The binder covered a helical surface of its target, a four helix bundle protein from Clostridia. There, exposed leucine, isoleucine, valine and methionine side chains formed a nonpolar strip bordered by charged and polar groups. All structures and binding effects described here were predicted by computation, not measured in a laboratory.

Target sequence: MSVIKSKRTTSDMEFIANARKLEIYSIQKCVGFPKRYTFYVSQPIANAATRIYEDVKRGNSIYPLNQHEVQLRRDCFIRANAELQSMISQLEVAQELFGIEMDTLRFWVDIIDTEIRLVKAVMKSDRERYKDLP

Starting minibinder, 93 residues: GQPRALLNLVRVSNDLDVDDEDDLREFVRALKEFKANDPEAAKEAQEILDNAKSKEELHEWILRFLQKYPELGQFARHFKEDVEEYRAEKARQ

This is the structural model for those sequences.
Amino acid sequence: MSVIKSKRTTSDMEFIANARKLEIYSIQKCVGFPKRYTFYVSQPIANAATRIYEDVKRGNSIYPLNQHEVQLRRDCFIRANAELQSMISQLEVAQELFGIEMDTLRFWVDIIDTEIRLVKAVMKSDRERYKDLP
Amino acid sequence: GQPRALLNLVRVSNDLDVDDEDDLREFVRALKEFKANDPEAAKEAQEILDNAKSKEELHEWILRFLQKYPELGQFARHFKEDVEEYRAEKARQ
């Protein structure tokens, strides 16, 4: 049984664009954090945002031909979501140590929350789209 | 404070199972904490905790609460989607 493997949806474009938005925003805000926390807080957060974007791009680039490749794709998205959840905790640490302006924090967590839901939606769509692959 | 309450609300919302009454009540407690600086909103959230008798009442009253406040709009949209999916799944059974 075969499935047309090359189709992209509008939701695929949206979750990639939002992950890029998260990466750029996180880097911009982390550069502004107190310099004494660059190594312990700023760098880990910015690096997490980059890994999230890389993982969603990697997952999106896999056009699976079989269930093994479906799982390889899904693993990328699972990893991205785990990092998104962890970033909320990293922001809690920054908030406790030196504070984040409320409008900044609201915008940042809005991007994170949006991305969590978009990645979950892609995984749900993938389950149906690829269910008949060998 | 307010920033901590927002982060807690995001975490609770992301872990929320709308079929689990304890999760729904935890979400209301997080909403109350987030709205602590608005005494009428905090009172309404407490009234939901005190008076809701079922998951169905919690679903209706939480959504109504969320829709009152523009800053909760994303939570309202996500919660509504989750409840609608839950109801559709139950209807198929």

The binder's first helix lay along the strip at target I88, L91, M102, L105 and V109, while its fifth helix met target D110, D113, R117 and K124. Each variant added binder substitutions to the incumbent, the best design so far, and was compared with it.

The first variant was L6E+N14H. Binder L6 had rested against target M102, L105, R106 and V109, while N14 only grazed the area around target Q85 and D113. The variant came out far behind the starting design in the prediction, with no reliable binding arrangement. Burying glutamate among nonpolar side chains was a plausible cost, since its charge must give up water.

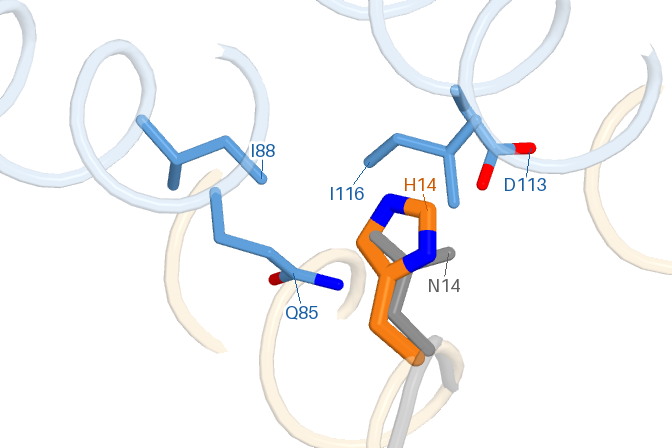
N14H near target Q85, I88, D113 and I116, with the variant overlaid on the earlier pose, the old side chain gray, the new one orange and target residues blue. Each close-up shows one of several predicted models, with close polar atoms joined by dashes; the text goes by what most predictions agree on, which may be fewer bonds.

Q2E+R4Y+L7M+E85Y changed binder residues that touched target M102 (Q2), formed salt bridges with target E96 and K124 (R4 and E85), and lay against target L91, E92 and L105 (L7). In the prediction it finished far behind. The binder could not be placed with confidence, perhaps because tyrosines could not replace the charge pairs.

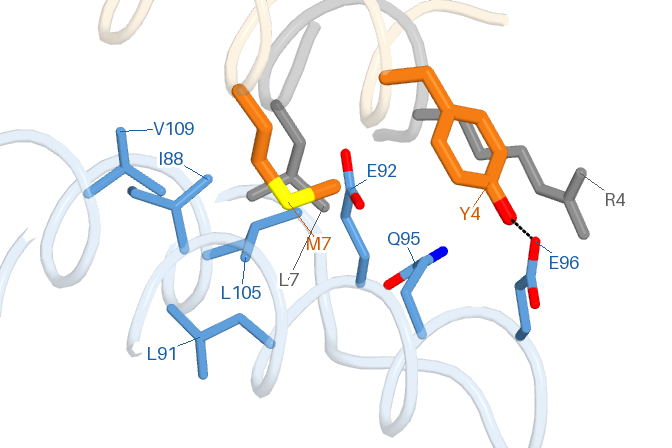
L7M and R4Y with target L91, E92, E96 and L105.

L6Y+L7V replaced the neighboring binder leucines that covered target L91, M102, L105 and V109. This pair also came out far behind in the prediction, without a dependable pose. Tyrosine is bulkier than leucine, and valine is shorter and less suited to helices, so either could have spoiled the fit.

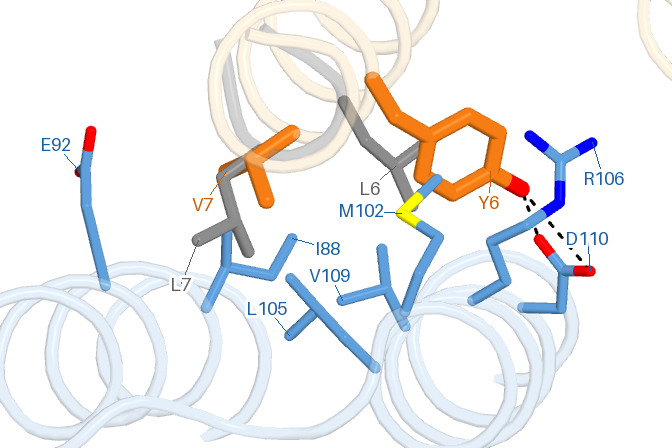
L6Y and L7V with target I88, E92, M102, L105 and V109.

In L7E+E85A, the binder gave up the leucine against target L91, E92 and L105 and the glutamate paired with target K124. The prediction put it about level with the incumbent. However, the binder sat differently, with E7 against target A82 and A85 making no lasting contact, so the tie did not show that the original site tolerated glutamate. The starting design stayed.

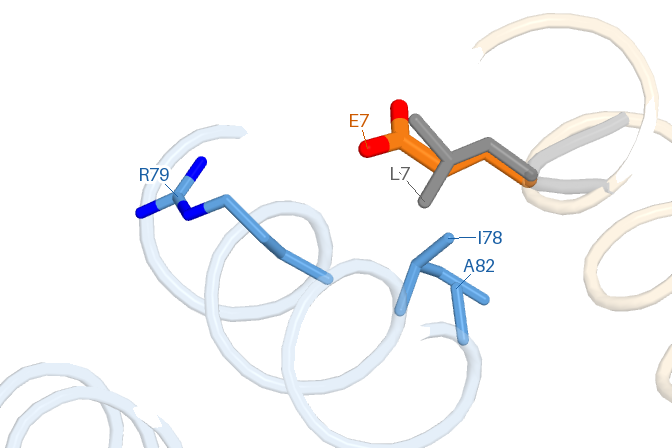
L7E near target I78, R79 and A82, with the old binder overlaid on the new pose.

L7F+N14Q altered that same leucine and the binder asparagine that skimmed target Q85 and D113. It came out far ahead in the prediction and became the incumbent, carrying both substitutions forward. F7 kept the leucine's partners and added target I88 and Q95, while Q14 hydrogen-bonded to target Q85 and D113. Elsewhere, binder S13 gained hydrogen bonds to target R117 and binder E71 met target R106, although L6 lost target V109. The ring probably covered more of the strip while the longer amide reached its polar border, but their shares of the gain could not be separated.

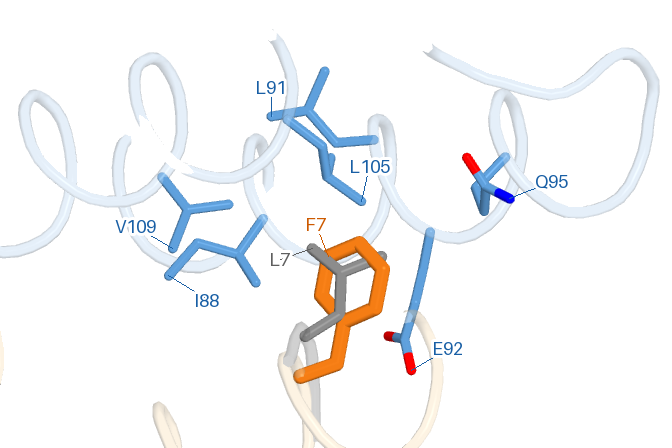
L7F with target I88, L91, E92, Q95 and L105.

F7W+S13E+Q14K+E85M replaced the binder's new ring, its hydrogen bonds to target R117, Q85 and D113, and its salt bridge to target K124. The prediction left it far behind the incumbent. In a changed pose, W7 lay against target I88, V109, D113 and I116, E13 paired with target R106, and M85 had no steady partner. Binder K14 bridged to target D110 and D113 but approached the like-charged R117. The new salt bridges apparently did not make up for the original fit.

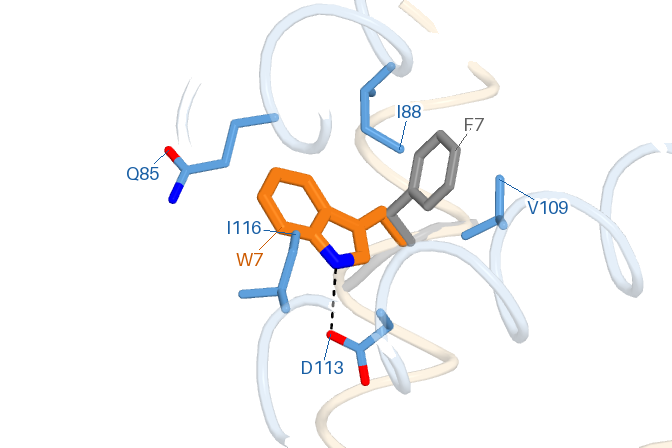
F7W near target I88, V109, D113 and I116, with the old binder overlaid on the new pose.

Next came F34Y+Q74E, where binder F34 had touched target M102 and binder Q74 had rested on target D110. It fell far behind in the prediction, and no trustworthy pose emerged. A glutamate beside the target's acidic D110 and D113 may have been repelled.

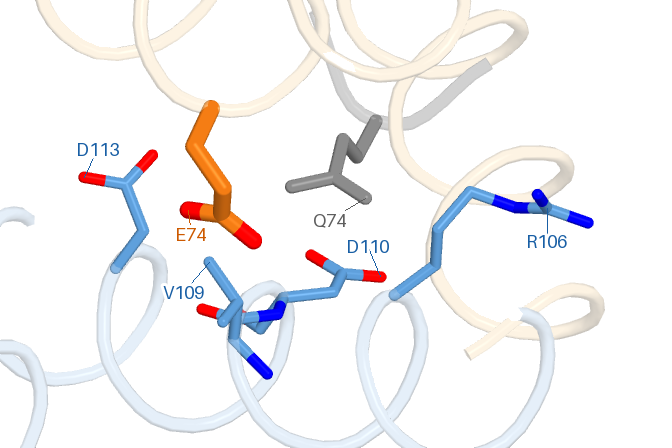
Q74E near target R106, D110 and D113, with the variant overlaid on the earlier pose.

Q2D+F7M+E71Q+D82N changed the binder's ring on the strip, along with residues that brushed target M102 (Q2), leaned on target R106 (E71) and paired with target R117 (D82). This variant came out far behind in the prediction. M7 reached target V109 but lost L91 and Q95, while D2, Q71 and N82 made only marginal contact. Flexible methionine may have been a poor substitute for a broad, rigid ring.

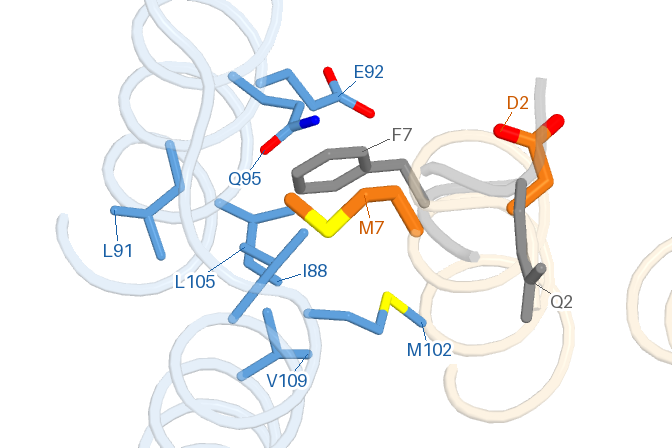
F7M and Q2D with target I88, L91, E92, M102 and L105.

P3S+V10T+R11H+D82Y affected binder contacts with target Q95 (P3) and V109 (V10), plus salt bridges to target E92 (R11) and R117 (D82). The result was far behind in the prediction, with no credible placement. Putting hydroxyl groups on the strip while removing charge pairs may have been too much together.

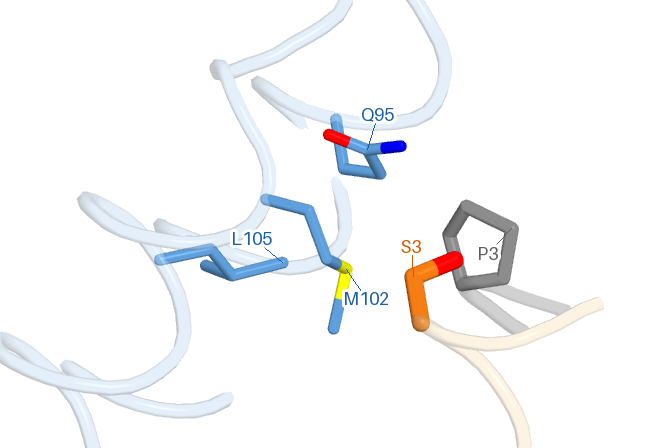
P3S with target Q95, M102 and L105.

F7K+S13M+Q14N+H78E replaced the binder's ring, both first-helix residues that hydrogen-bonded to target Q85, D113 and R117, and H78, which bonded to target D113 and touched T114 and R117. It ended far behind in the prediction. The pose was uncertain, but lysine on the strip and glutamate near target D113 were both plausible liabilities.

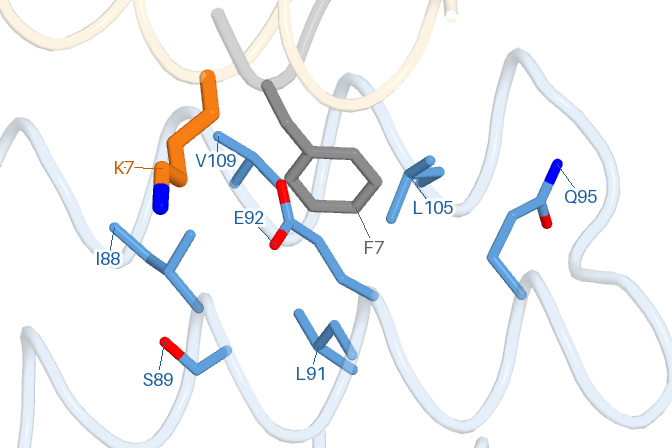
F7K with target I88, L91, E92 and L105.

F7L+R77E restored leucine where the ring had spanned target I88 to L105, and reversed the charge of binder R77, which paired with target D110. The prediction placed it far behind. L7 fell short of target I88, though binder V10 now touched it, and E77 only grazed target R117. Binder S13 lost its bonds to R117, and Q14 its bond to target Q85. Both the smaller side chain and the broken salt bridge could have contributed.

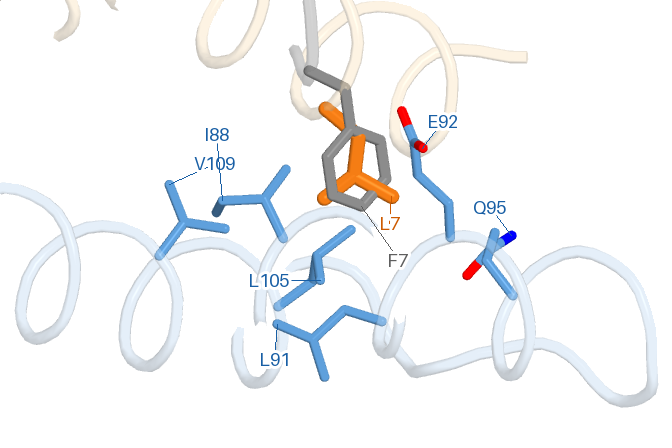
F7L with target I88, L91, E92, Q95 and L105.

In P3L+Q14S+F34V+E71K, the old binder residues had met target Q95, the Q85 and D113 pair, M102 and R106, respectively. It came out far behind in the prediction and lacked a convincing pose. Serine was probably too short to bond as glutamine had, and lysine would have faced the target's positive R106.

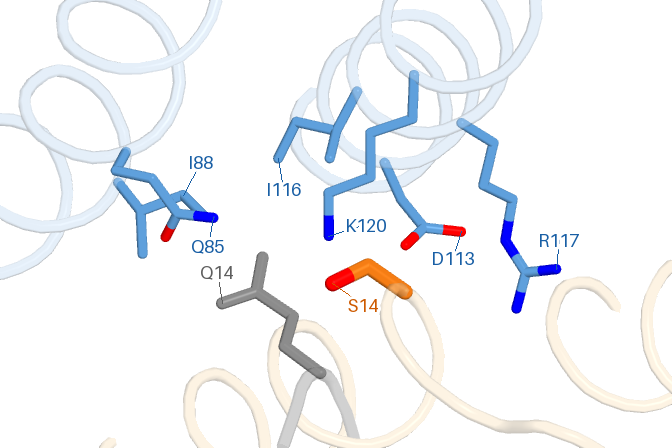
Q14S with target Q85, I88, D113 and R117.

Q2L+Q14N+E71D+R77K changed the binder's faint contact with target M102, its hydrogen bonds to target Q85 and D113, its contact with target R106 and its salt bridge to target D110. In the prediction this variant came out behind. L2 settled against M102, but N14 held only D113, D71 hardly reached R106, and K77 had no regular partner. Binder S13 also lost a bond to target R117. Keeping the chemical class while shortening the reach seemed insufficient.

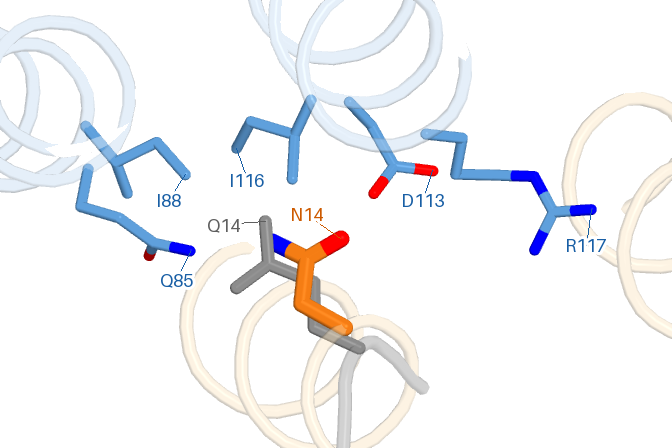
Q14N with target Q85, D113 and R117.

V10I+Q14Y+R77H+D82Y altered the binder valine on target V109, the glutamine bonded to target Q85 and D113, and the salt bridges to target D110 and R117. The prediction had it far behind, with its position unresolved. Crowding along the first helix or lost charge pairing could have been responsible.

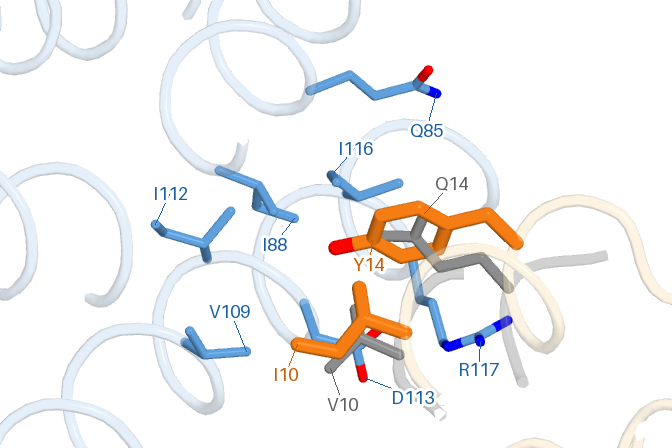
Q14Y and V10I with target Q85, I88, V109 and D113.

Q2G+P3I+V10I+H78M replaced binder residues that brushed target M102, touched Q95, covered V109 and bonded to D113, respectively. It too landed far behind in the prediction. With no reliable pose to inspect, the cause remained unclear.

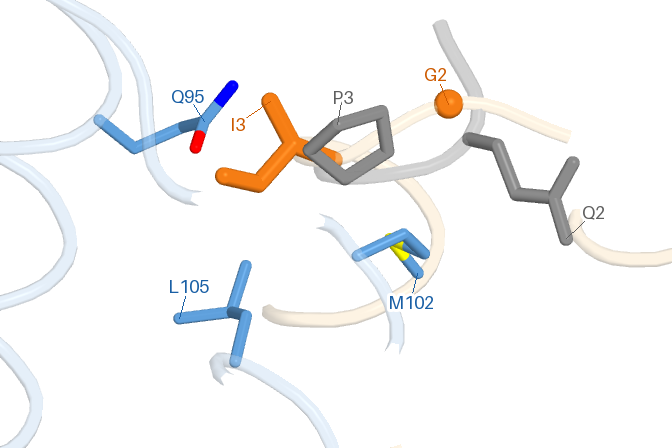
P3I and Q2G near target Q95, M102 and L105, with the variant overlaid on the earlier pose.

F34Y+E57Q+E60D+D82E changed the binder ring against target M102, two fourth-helix residues without lasting target contact, and the aspartate paired with target R117. It came out ahead in the prediction, and all four substitutions passed into the new incumbent. Y34 kept M102 and added a hydrogen bond to target R106. Q57 and D60 still made no lasting contact, and E82 only skimmed R117. The tyrosine hydroxyl was the most visible explanation, though it was never tested alone. Its success here suggested that Q74E had been the trouble in the earlier pairing.

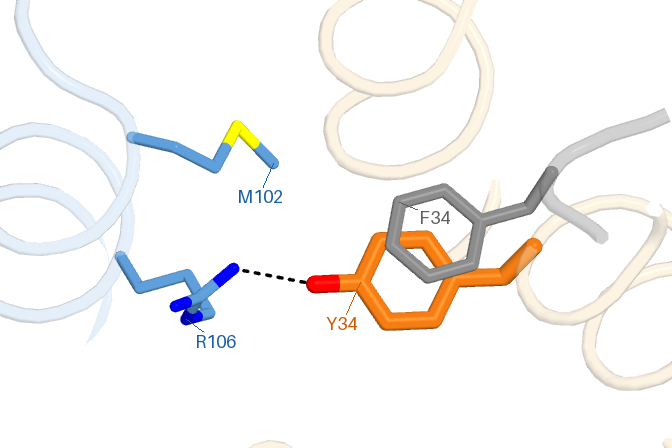
F34Y with target M102 and R106.

Q2D+L6W changed binder Q2, now resting on target M102, and L6, which lay against target M102, L105 and R106. The variant came out behind the incumbent in the prediction. W6 added target V109, but D2 and Y34 both lost M102. The large indole may have gained its contact at the expense of a neighbor.

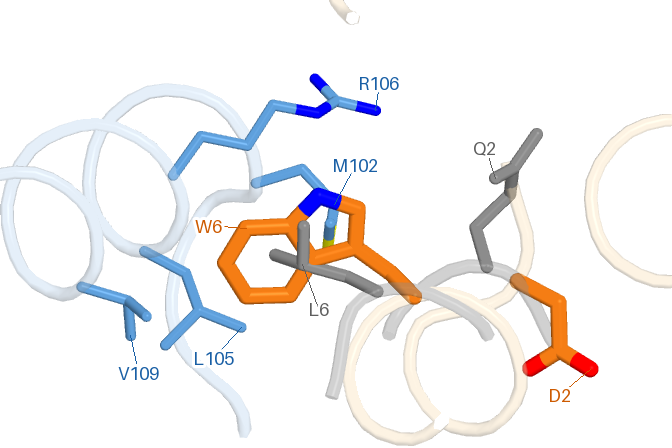
L6W and Q2D with target M102, L105, R106 and V109.

P3S+L6I+Q14F+R77H replaced binder P3 and L6 around target M102, Q14 bonded to target Q85 and D113, and R77 paired with target D110. It finished far behind in the prediction, without a believable pose. Phenylalanine could not supply the amide's hydrogen bonds, and mostly neutral histidine was unlikely to preserve the salt bridge.

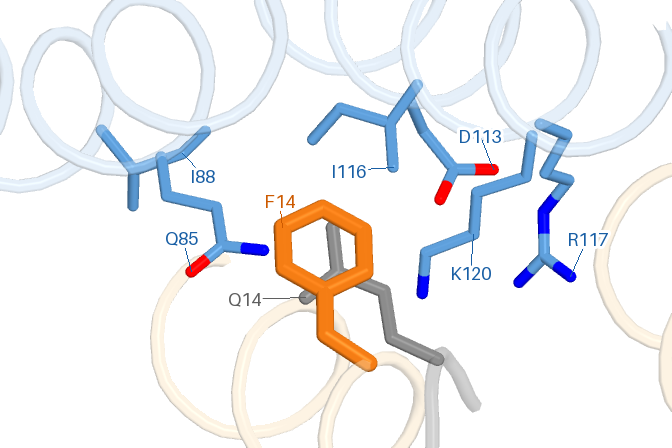
Q14F with target Q85, I88, D113 and R117.

The best design overall carried L7F+N14Q+F34Y+E57Q+E60D+D82E. It came out far ahead of the starting design in the prediction, with a confidently modelled interface.

Final sequence: GQPRALFNLVRVSQDLDVDDEDDLREFVRALKEYKANDPEAAKEAQEILDNAKSKEQLHDWILRFLQKYPELGQFARHFKEEVEEYRAEKARQ

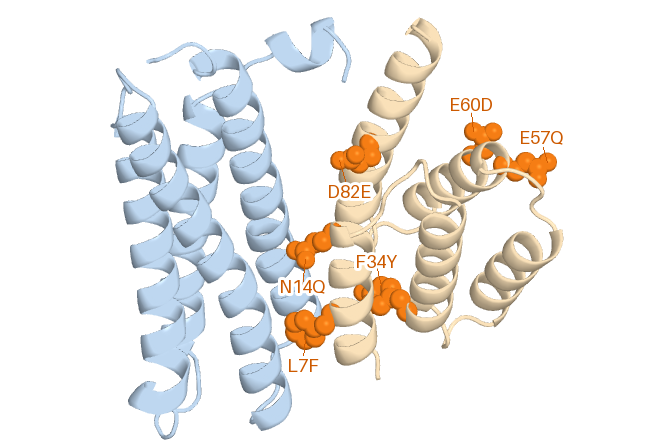
The final complex, with the target pale blue, the binder pale orange and side chains that differ from the start as orange spheres.

For this target, the predictions favored well-fitted nonpolar side chains on the strip: phenylalanine at binder position 7 across target I88, L91 and L105, leucine at 6 against M102 and L105, valine at 10 on V109, and proline at 3 by Q95 and M102. At the border they favored polar groups with the right reach: glutamine at binder position 14 for target Q85 and D113, serine at 13 for R117, and tyrosine at 34 for M102 and R106. Binder E71, Q74, R77, H78 and E85 completed the interface, with R77 pairing with target D110 and E85 with target K124.

Because substitutions always came in groups, the cautions were inferences. The predictions generally disfavored charges on the strip, tryptophan at binder positions 6 and 7, shorter or aromatic residues at 14, and acids at 74, 77 or 78 near the target's aspartates. They favored added contacts that left the surrounding ones largely intact.